Side-chain variants of a minibinder directed at a peptidase A2 domain-containing protein

The target is a peptidase A2 domain-containing protein, represented by this sequence: MILFRYKKEEGESGSIVKRPVADVFLKSIDGPWIEFHPYIDSGADLTMIPLSLGKLLGFKKRDGKIKRIGGISGSAPVIFVRGQIKIGDYQFSIRLAWCQTENVPPLLGRADIFDQFDIIFKQTEELILFEKRKLKQA

The starting design is a minibinder of 65 residues: VSIRLTLDPRRGEFRLDLDRRSAAILRRIGNASGTSRTIVYLMPAATRREAERFVRRLARVLREQ

Folding the sequences together gives this model.
């Protein structure tokens, strides 16, 4: 069982909001695991990283073709790549949308992740639980 | 940009110590909430050469900010 806490942040209007944030790691090419603190977003198909984080991880623009994806304040130019994520003690490969701009929120999306965990949002308690799914055949 | 790479003698791992501004930038890059955190990179099984290469990449990214 992996436990994360909601973060209290000032919203764009200045009011305080509670946001569900995961504390995870992404593997840099030939380097360390890098802390990644995305919003947990069941409405996002893919995990999204901003330009500078992808560069730090070692991704290059030649790693794919630029495509546009919509849904967050219009469309964003992205390159699709694969990375390694660590959530708690679990490491596995995921698809990433590497946004080619900086002004996007880092998001933890559904692909390759929501099949690995049951995610329980306990907003009143300001807690999020990731329970690893066990595909057992009785 | 000031980045100090040191070996952690207890673990044989590399620690990155950043100036205050660079540390803040690095935390912001990966932090959705915008909260500050102390970031200590431990590079298990990394060679000194690999750690130095990563430091050069990190420095380049920080200067672009």
């Amino acid at each position: 069982m992996i436990l994360f806490r909601y973060k209290k942040e000032e919203g764009e209007s200045g009011s305080i909001v509670k946001r569900p944030v995961a504390d995870v790691f992404l593997k840099s090419i030939d380097g360390p695991w890098i802390e990644f603190h995305p919003y947990i977003d069941s409405g996002a198909d893919l995990t999204m990283i901003p330009l500078s984080l992808g560069k730090l991880l070692g991704f290059k623009k030649r790693d794919g073709k630029i495509k546009r994806i919509g849904g967050i304040s219009g469309s964003a130019p992205v390159i699709f790549v694969r990375g390694q994520i660590k959530i708690g003690d679990y490491q596995f490969s995921i698809r990433l949308a590497w946004c080619q701009t900086e002004n996007v929120p880092p998001l933890l999306g559904r692909a390759d992740i929501f099949d690995q965990f049951d995610i329980i949002f306990k907003q009143t308690e300001e807690l999020i639980l990731f329970e690893k799914r066990k595909l057992k055949q009785a | 940009v000031s980045i100090r790479l040191t070996l952690d003698p207890r673990r044989g791992e590399f620690r990155l110590d950043l100036d205050r501004r660079s540390a803040a930038i690095l935390r912001r890059i990966g932090n959705a909430s915008g909260t500050s955190r102390t970031i200590v990179y431990l590079m298990p099984a990394a060679t000194r050469r690999e750690a130095e290469r990563f430091v050069r990449r990190l420095a380049r990214v920080l200067r672009e900010q």

All structures and effects described here come from computational prediction, and none has been confirmed by experiment.

Under G30L+A32L, the first candidate, the predicted affinity of the binder moves sharply upward. At position 30, in the binder's first helix, leucine keeps the backbone hydrogen bond that glycine makes with target H37 and adds a nonpolar contact with target F36. In the following loop, L32 rests against target H37, giving up alanine's backbone hydrogen bonds and its contacts with target P38 and Y39. The pose shifts, and binder N31 gains hydrogen bonds to target K7 and H37. Covering F36 plausibly helps, but neither edit can be credited alone. Both are carried forward.

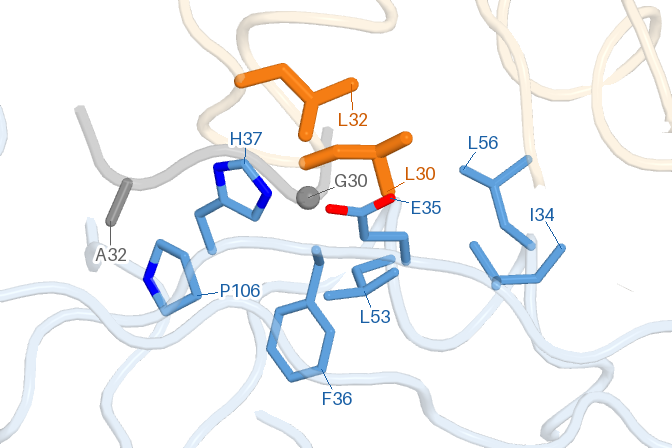
G30L+A32L near target I34, F36 and H37, with old side chains in gray, new ones in orange and target residues in blue. These views use one predicted model apiece and draw its polar contacts as dashes; the description keeps to bonds found in a majority of the models.

From what the model says, F54K+V61R likely diminishes binding by a large margin relative to the best design so far. Both positions lie in the binder's second helix. F54 covers the nonpolar target residues P32, I34 and L56, whereas lysine reaches only G31 and P32 and sits near the like charge of target K27. Binder R61 trades valine's contact with target K55 for one with G58 and hydrogen bonds to the target backbone at I29 and L57. Lost packing and repulsion may outweigh these bonds, although the edits are not separated, and neither is kept.

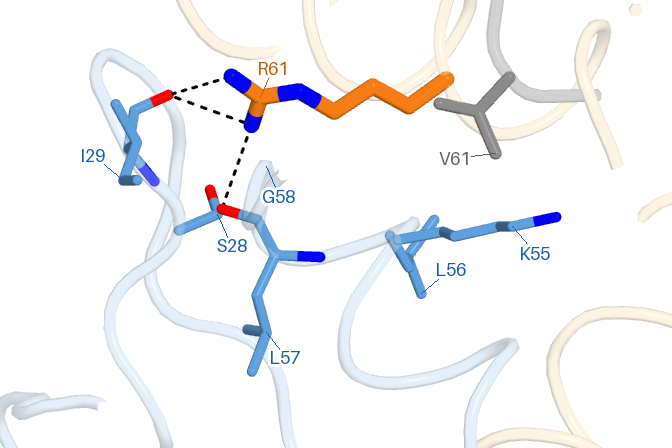
V61R, with the old binder laid onto the new pose, beside target I29, L56, L57 and G58.

The F14M variant shows improved predicted binding to the target. Phenylalanine and methionine both touch target P32 from the binder's second strand, so the differences lie among the neighbors. Binder L30, Y41 and M43 gain contacts with target I34, P32 and G31, respectively, while others lapse, including that of binder M43 with target W33. The flexible methionine may let the surrounding side chains settle more closely, and it joins the best design so far.

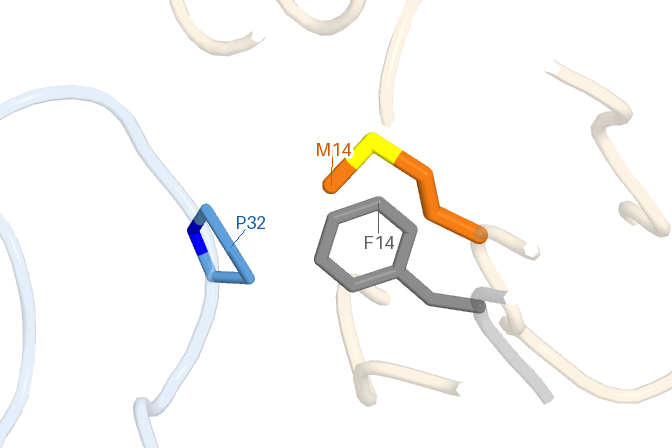
F14M beside target P32.

With E64L, the modelled association of the binder with the target seems to hold. Glutamate, late in the second helix, forms a salt bridge with target K55, which leucine only grazes. The ion pair apparently contributes little, as is common where water competes for the charges. The edit is not adopted.

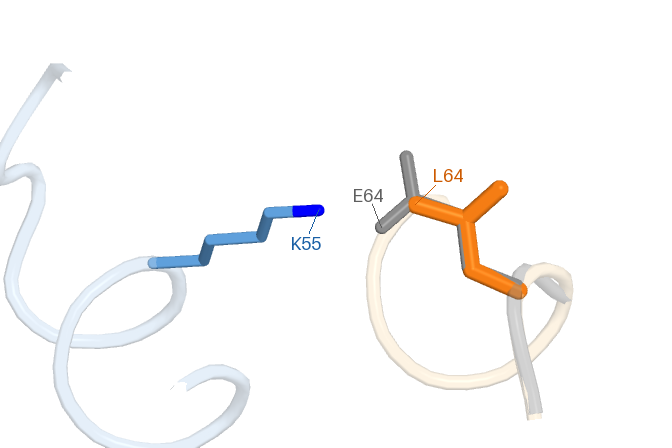
E64L beside target K55.

Under L32E, the computed affinity moves downward. Either side chain lies against target H37 from the binder's loop, but with glutamate, binder N31 loses a hydrogen bond to target K7, and binder L30 and Y41 lose contact with target I34 and P32. New contacts from N31 to target H37 and P106 do not appear to compensate. A carboxylate may be unwelcome close to target E35, and leucine stays.

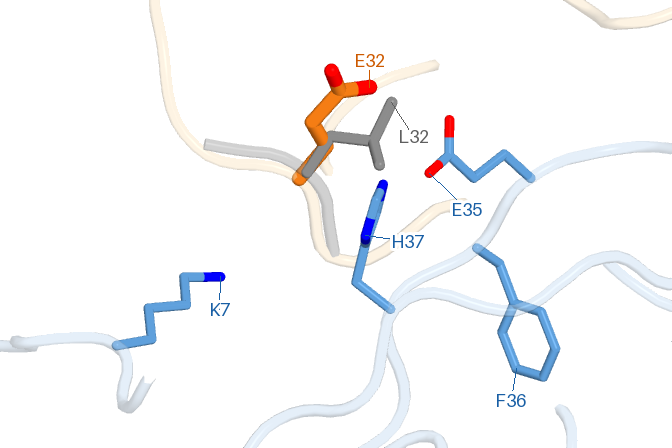
L32E among target K7, E35, F36 and H37.

According to the model, M43F likely has no appreciable effect on binding. From this binder loop, phenylalanine meets target G31 and P32 just as methionine does, suggesting that either nonpolar group covers the spot adequately. The adjacent binder L42 gains contacts with target F25 and W33 without evident benefit, and methionine is retained.

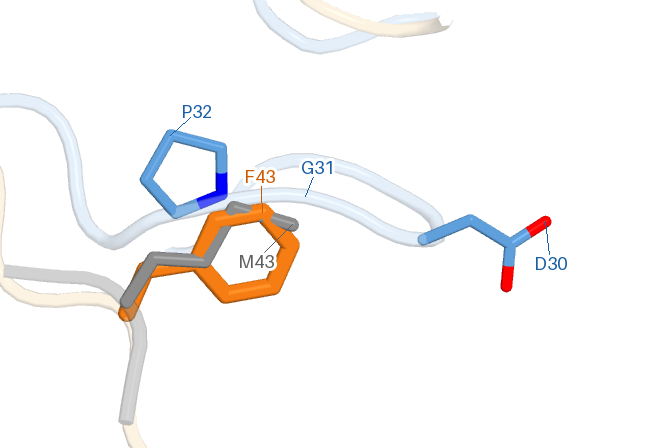
M43F beside target D30, G31 and P32.

The Y41F variant is predicted to bind the target better. The ring, on the binder's third strand, lies against target P32 and I34 with or without its hydroxyl. Binder L42 picks up target F25 and W33, as it does to no advantage under M43F, and binder N31 reaches target P106. A reasonable inference is that this nonpolar patch prefers a ring with no polar group to strip of water. The best design so far now carries F14M+G30L+A32L+Y41F.

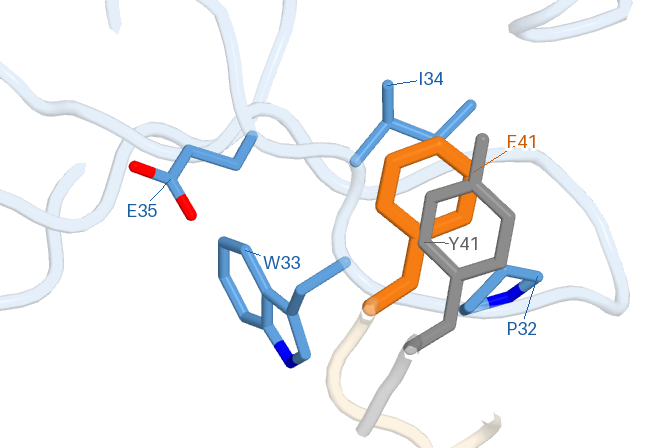
Y41F alongside target P32, W33, I34 and E35.

With L30H+L42T, the predicted association seems to deteriorate severely. Binder L30 contacts target I34 and F36 and shares a backbone hydrogen bond with H37, while histidine instead bonds to the backbone of target E35 and touches L56. On the binder's third strand, T42 keeps target F25 but loses leucine's packing and backbone pairing with W33, bonding to E35 instead. Binder M14 and F41 also come away from target P32. The more polar pair appears to disturb both the nonpolar contacts and the backbone alignment, in shares this candidate cannot resolve. Both leucines remain.

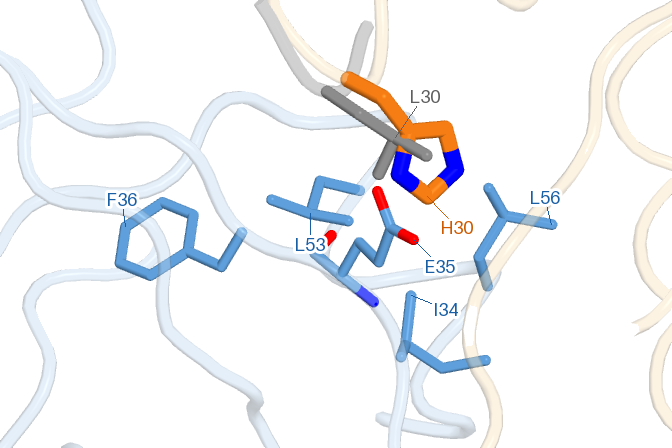
L30H among target I34, E35, F36, L53 and L56.

Under M43L+L58K, the expected affinity drops steeply. In the binder's loop, L43 keeps methionine's contact with target P32 but not with G31. In the second helix, K58 still touches target L56, as leucine does, and adds a hydrogen bond to its backbone and a salt bridge with target D30. However, binder F41 parts from target P32 and binder F54 from target L56. A charge among these nonpolar groups may cost more than its new bonds return, though a role for M43L cannot be excluded. Both edits are dropped.

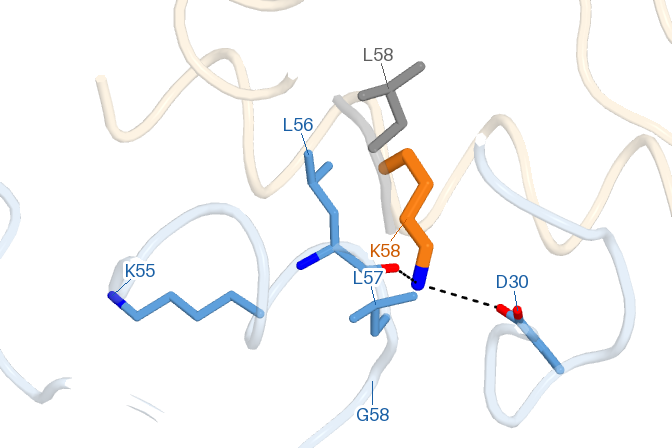
L58K near target D30, K55 and L56.

The model suggests that Q65N likely leaves binding as it is. The binder's terminal glutamine hydrogen bonds with target S52 and E102, and the shorter asparagine reaches only S52. The bond to E102 therefore seems dispensable, and the best design so far is unchanged.

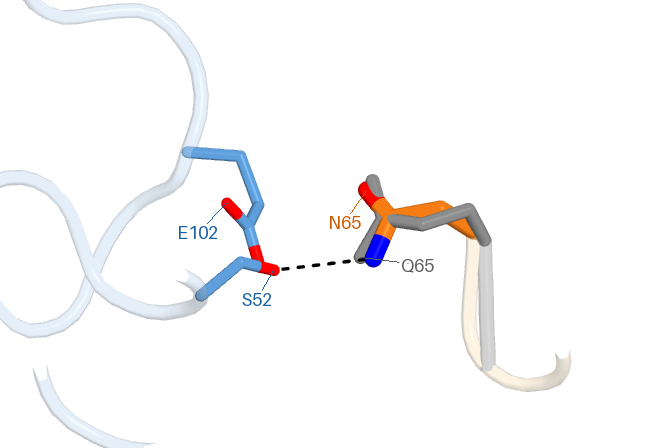
Q65N with target S52 and E102.

The F41Y+E64I variant shows reduced binding in the prediction. Tyrosine keeps the third strand's contacts with target P32 and I34, while isoleucine in the second helix replaces the salt bridge to target K55 with a glancing contact. Binder N31 loses target P106, and binder L42 no longer rests against target W33. The restored hydroxyl is the likelier cause, since its removal alone is favorable and E64L is neutral, but E64I is not tested separately. Neither edit is kept.

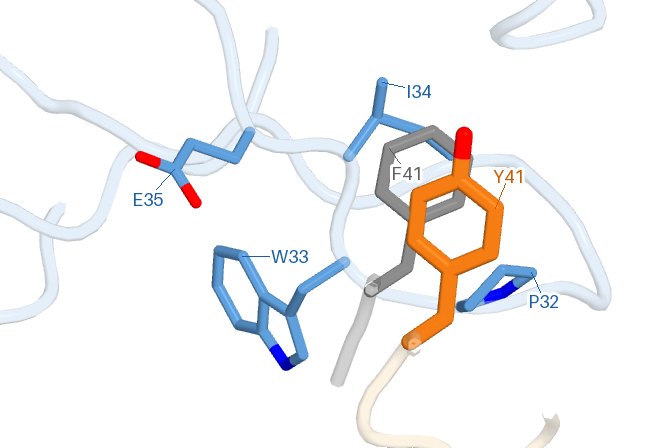
F41Y alongside target P32, W33, I34 and E35.

With V61Y, the computed association appears to stay level. Valine in the second helix touches target S52 and K55, and tyrosine adds contact with target L56 and a hydrogen bond to the S52 backbone. Binder F54 and R57 meanwhile lose their packing against L56, so the larger ring may simply redistribute contact. Valine is retained.

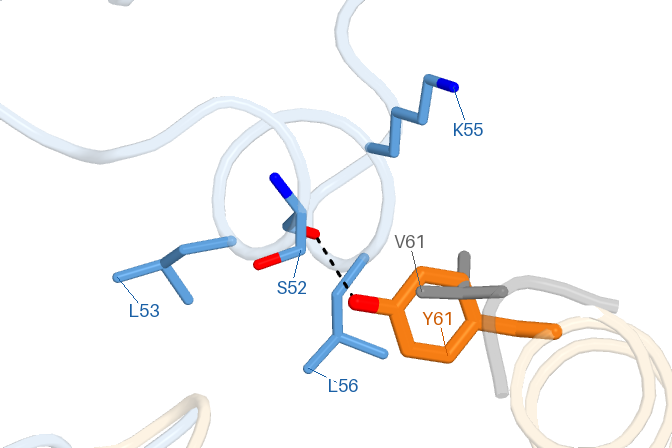
V61Y beside target S52, L53, K55 and L56.

Under L32Y, the predicted affinity hardly moves. Tyrosine preserves the loop's contact with target H37 and also lies along target E35, hydrogen bonding to its backbone. Taken with L32E, this suggests that the position accepts a bulky neutral residue more readily than a negative charge. The design keeps leucine.

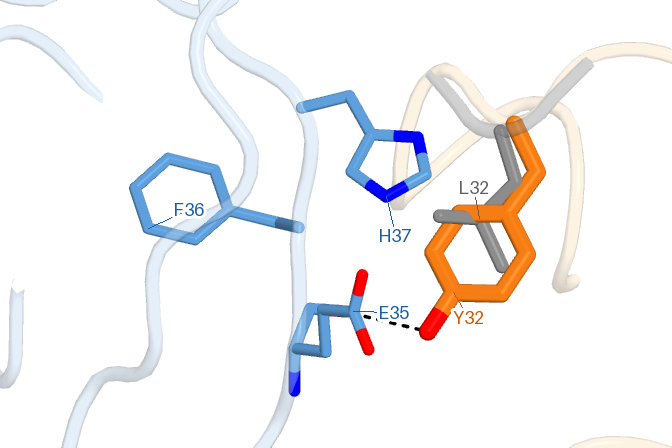
L32Y beside target E35, F36 and H37.

From what the model says, Q65R likely makes little difference to binding. Arginine keeps glutamine's hydrogen bond to target S52 and forms a salt bridge with target E102 in place of a neutral hydrogen bond. Chain ends are often mobile and well solvated, which may explain why the charge pair brings no gain. Glutamine stays.

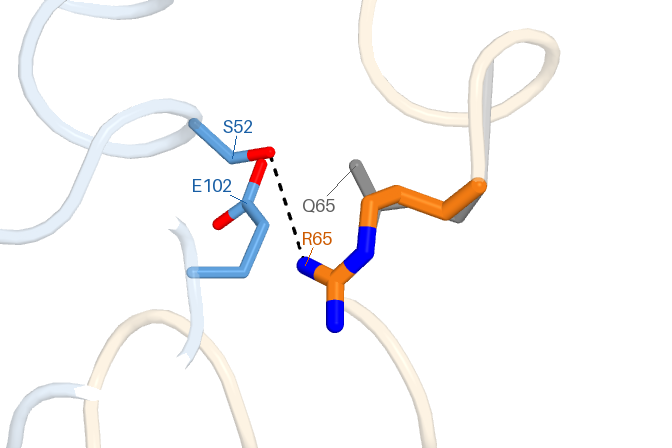
Q65R with target S52 and E102.

The R57F variant shows essentially unchanged modelled binding. Arginine, in the second helix, leans on target L56 and hydrogen bonds to the target backbone at I29 and L56. Phenylalanine keeps only the nonpolar contact, and some packing elsewhere lapses, including that of binder L58 with target L56. The contacts do not explain why these losses are tolerated, and the edit is not taken up.

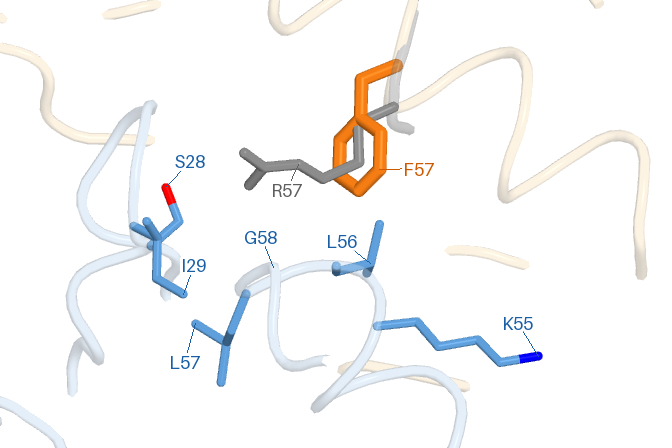
R57F near target I29, L56 and G58.

With R57K, the predicted association again seems to hold. Lysine retains arginine's contact with target L56 and the bond to its backbone, but not the bond to target I29. All the residues tried here touch L56, so that contact may matter more than the group at the tip of the side chain. Arginine remains.

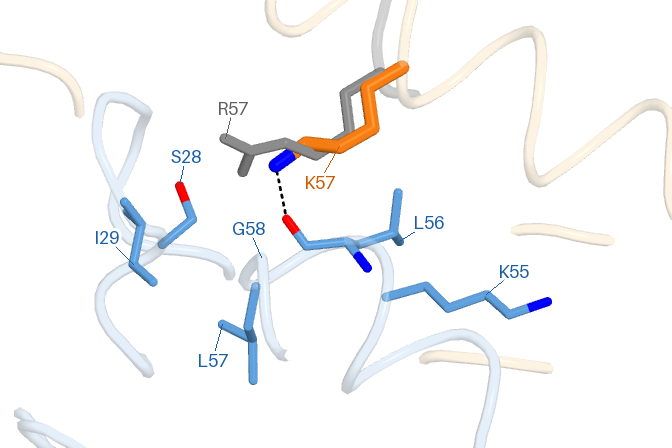
R57K near target I29, L56 and G58.

Under L30Y, the modelled affinity moves far downward. Tyrosine keeps the first helix's backbone hydrogen bond with target H37 and its contact with I34, but lies against target E35 instead of F36, and binder M14 loses target P32. Histidine at this position also misses F36, which suggests that a rigid polar ring cannot fit where the branched leucine does. The edit is discarded.

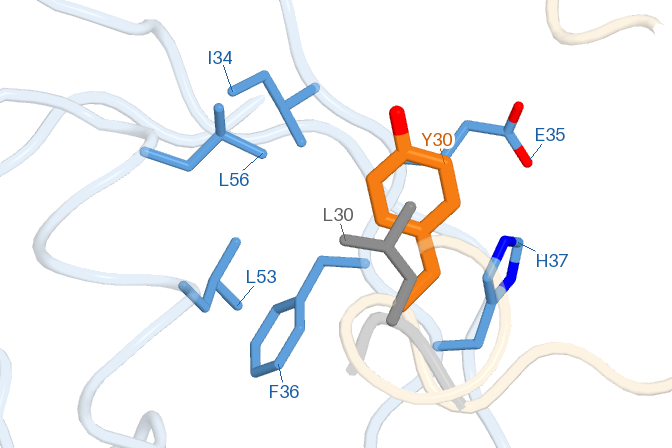
L30Y among target I34, E35, F36 and H37.

The best design overall is F14M+G30L+A32L+Y41F, which has a confidently modelled interface and is predicted to bind far better than the starting design. Its sequence is: VSIRLTLDPRRGEMRLDLDRRSAAILRRILNLSGTSRTIVFLMPAATRREAERFVRRLARVLREQ

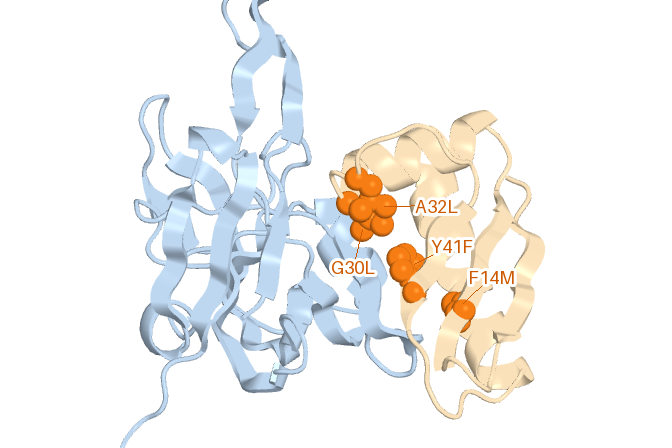
The whole final complex, with the target in pale blue, the binder in pale orange and the side chains that differ from the start as orange spheres.

The predictions favor a binder that covers target P32, I34, F36 and L56 with nonpolar side chains while pairing its backbone with target W33 and H37. Single edits give the clearest support to leucine at binder position 30, phenylalanine at 41 and methionine at 14, with a neutral residue such as leucine or tyrosine at 32 and either methionine or phenylalanine at 43. Binder L42, F54 and L58 also appear to carry the interface, although the evidence for them comes only from paired edits. Binder positions 57, 61, 64 and 65 tolerate the single edits tried, and extra hydrogen bonds or salt bridges there bring no predicted gain. The predictions disfavor a polar ring at binder position 30, a negative charge at 32, a ring hydroxyl at 41 and, less certainly, threonine at 42 or lysine at 54 or 58, even where the replacement makes new polar bonds.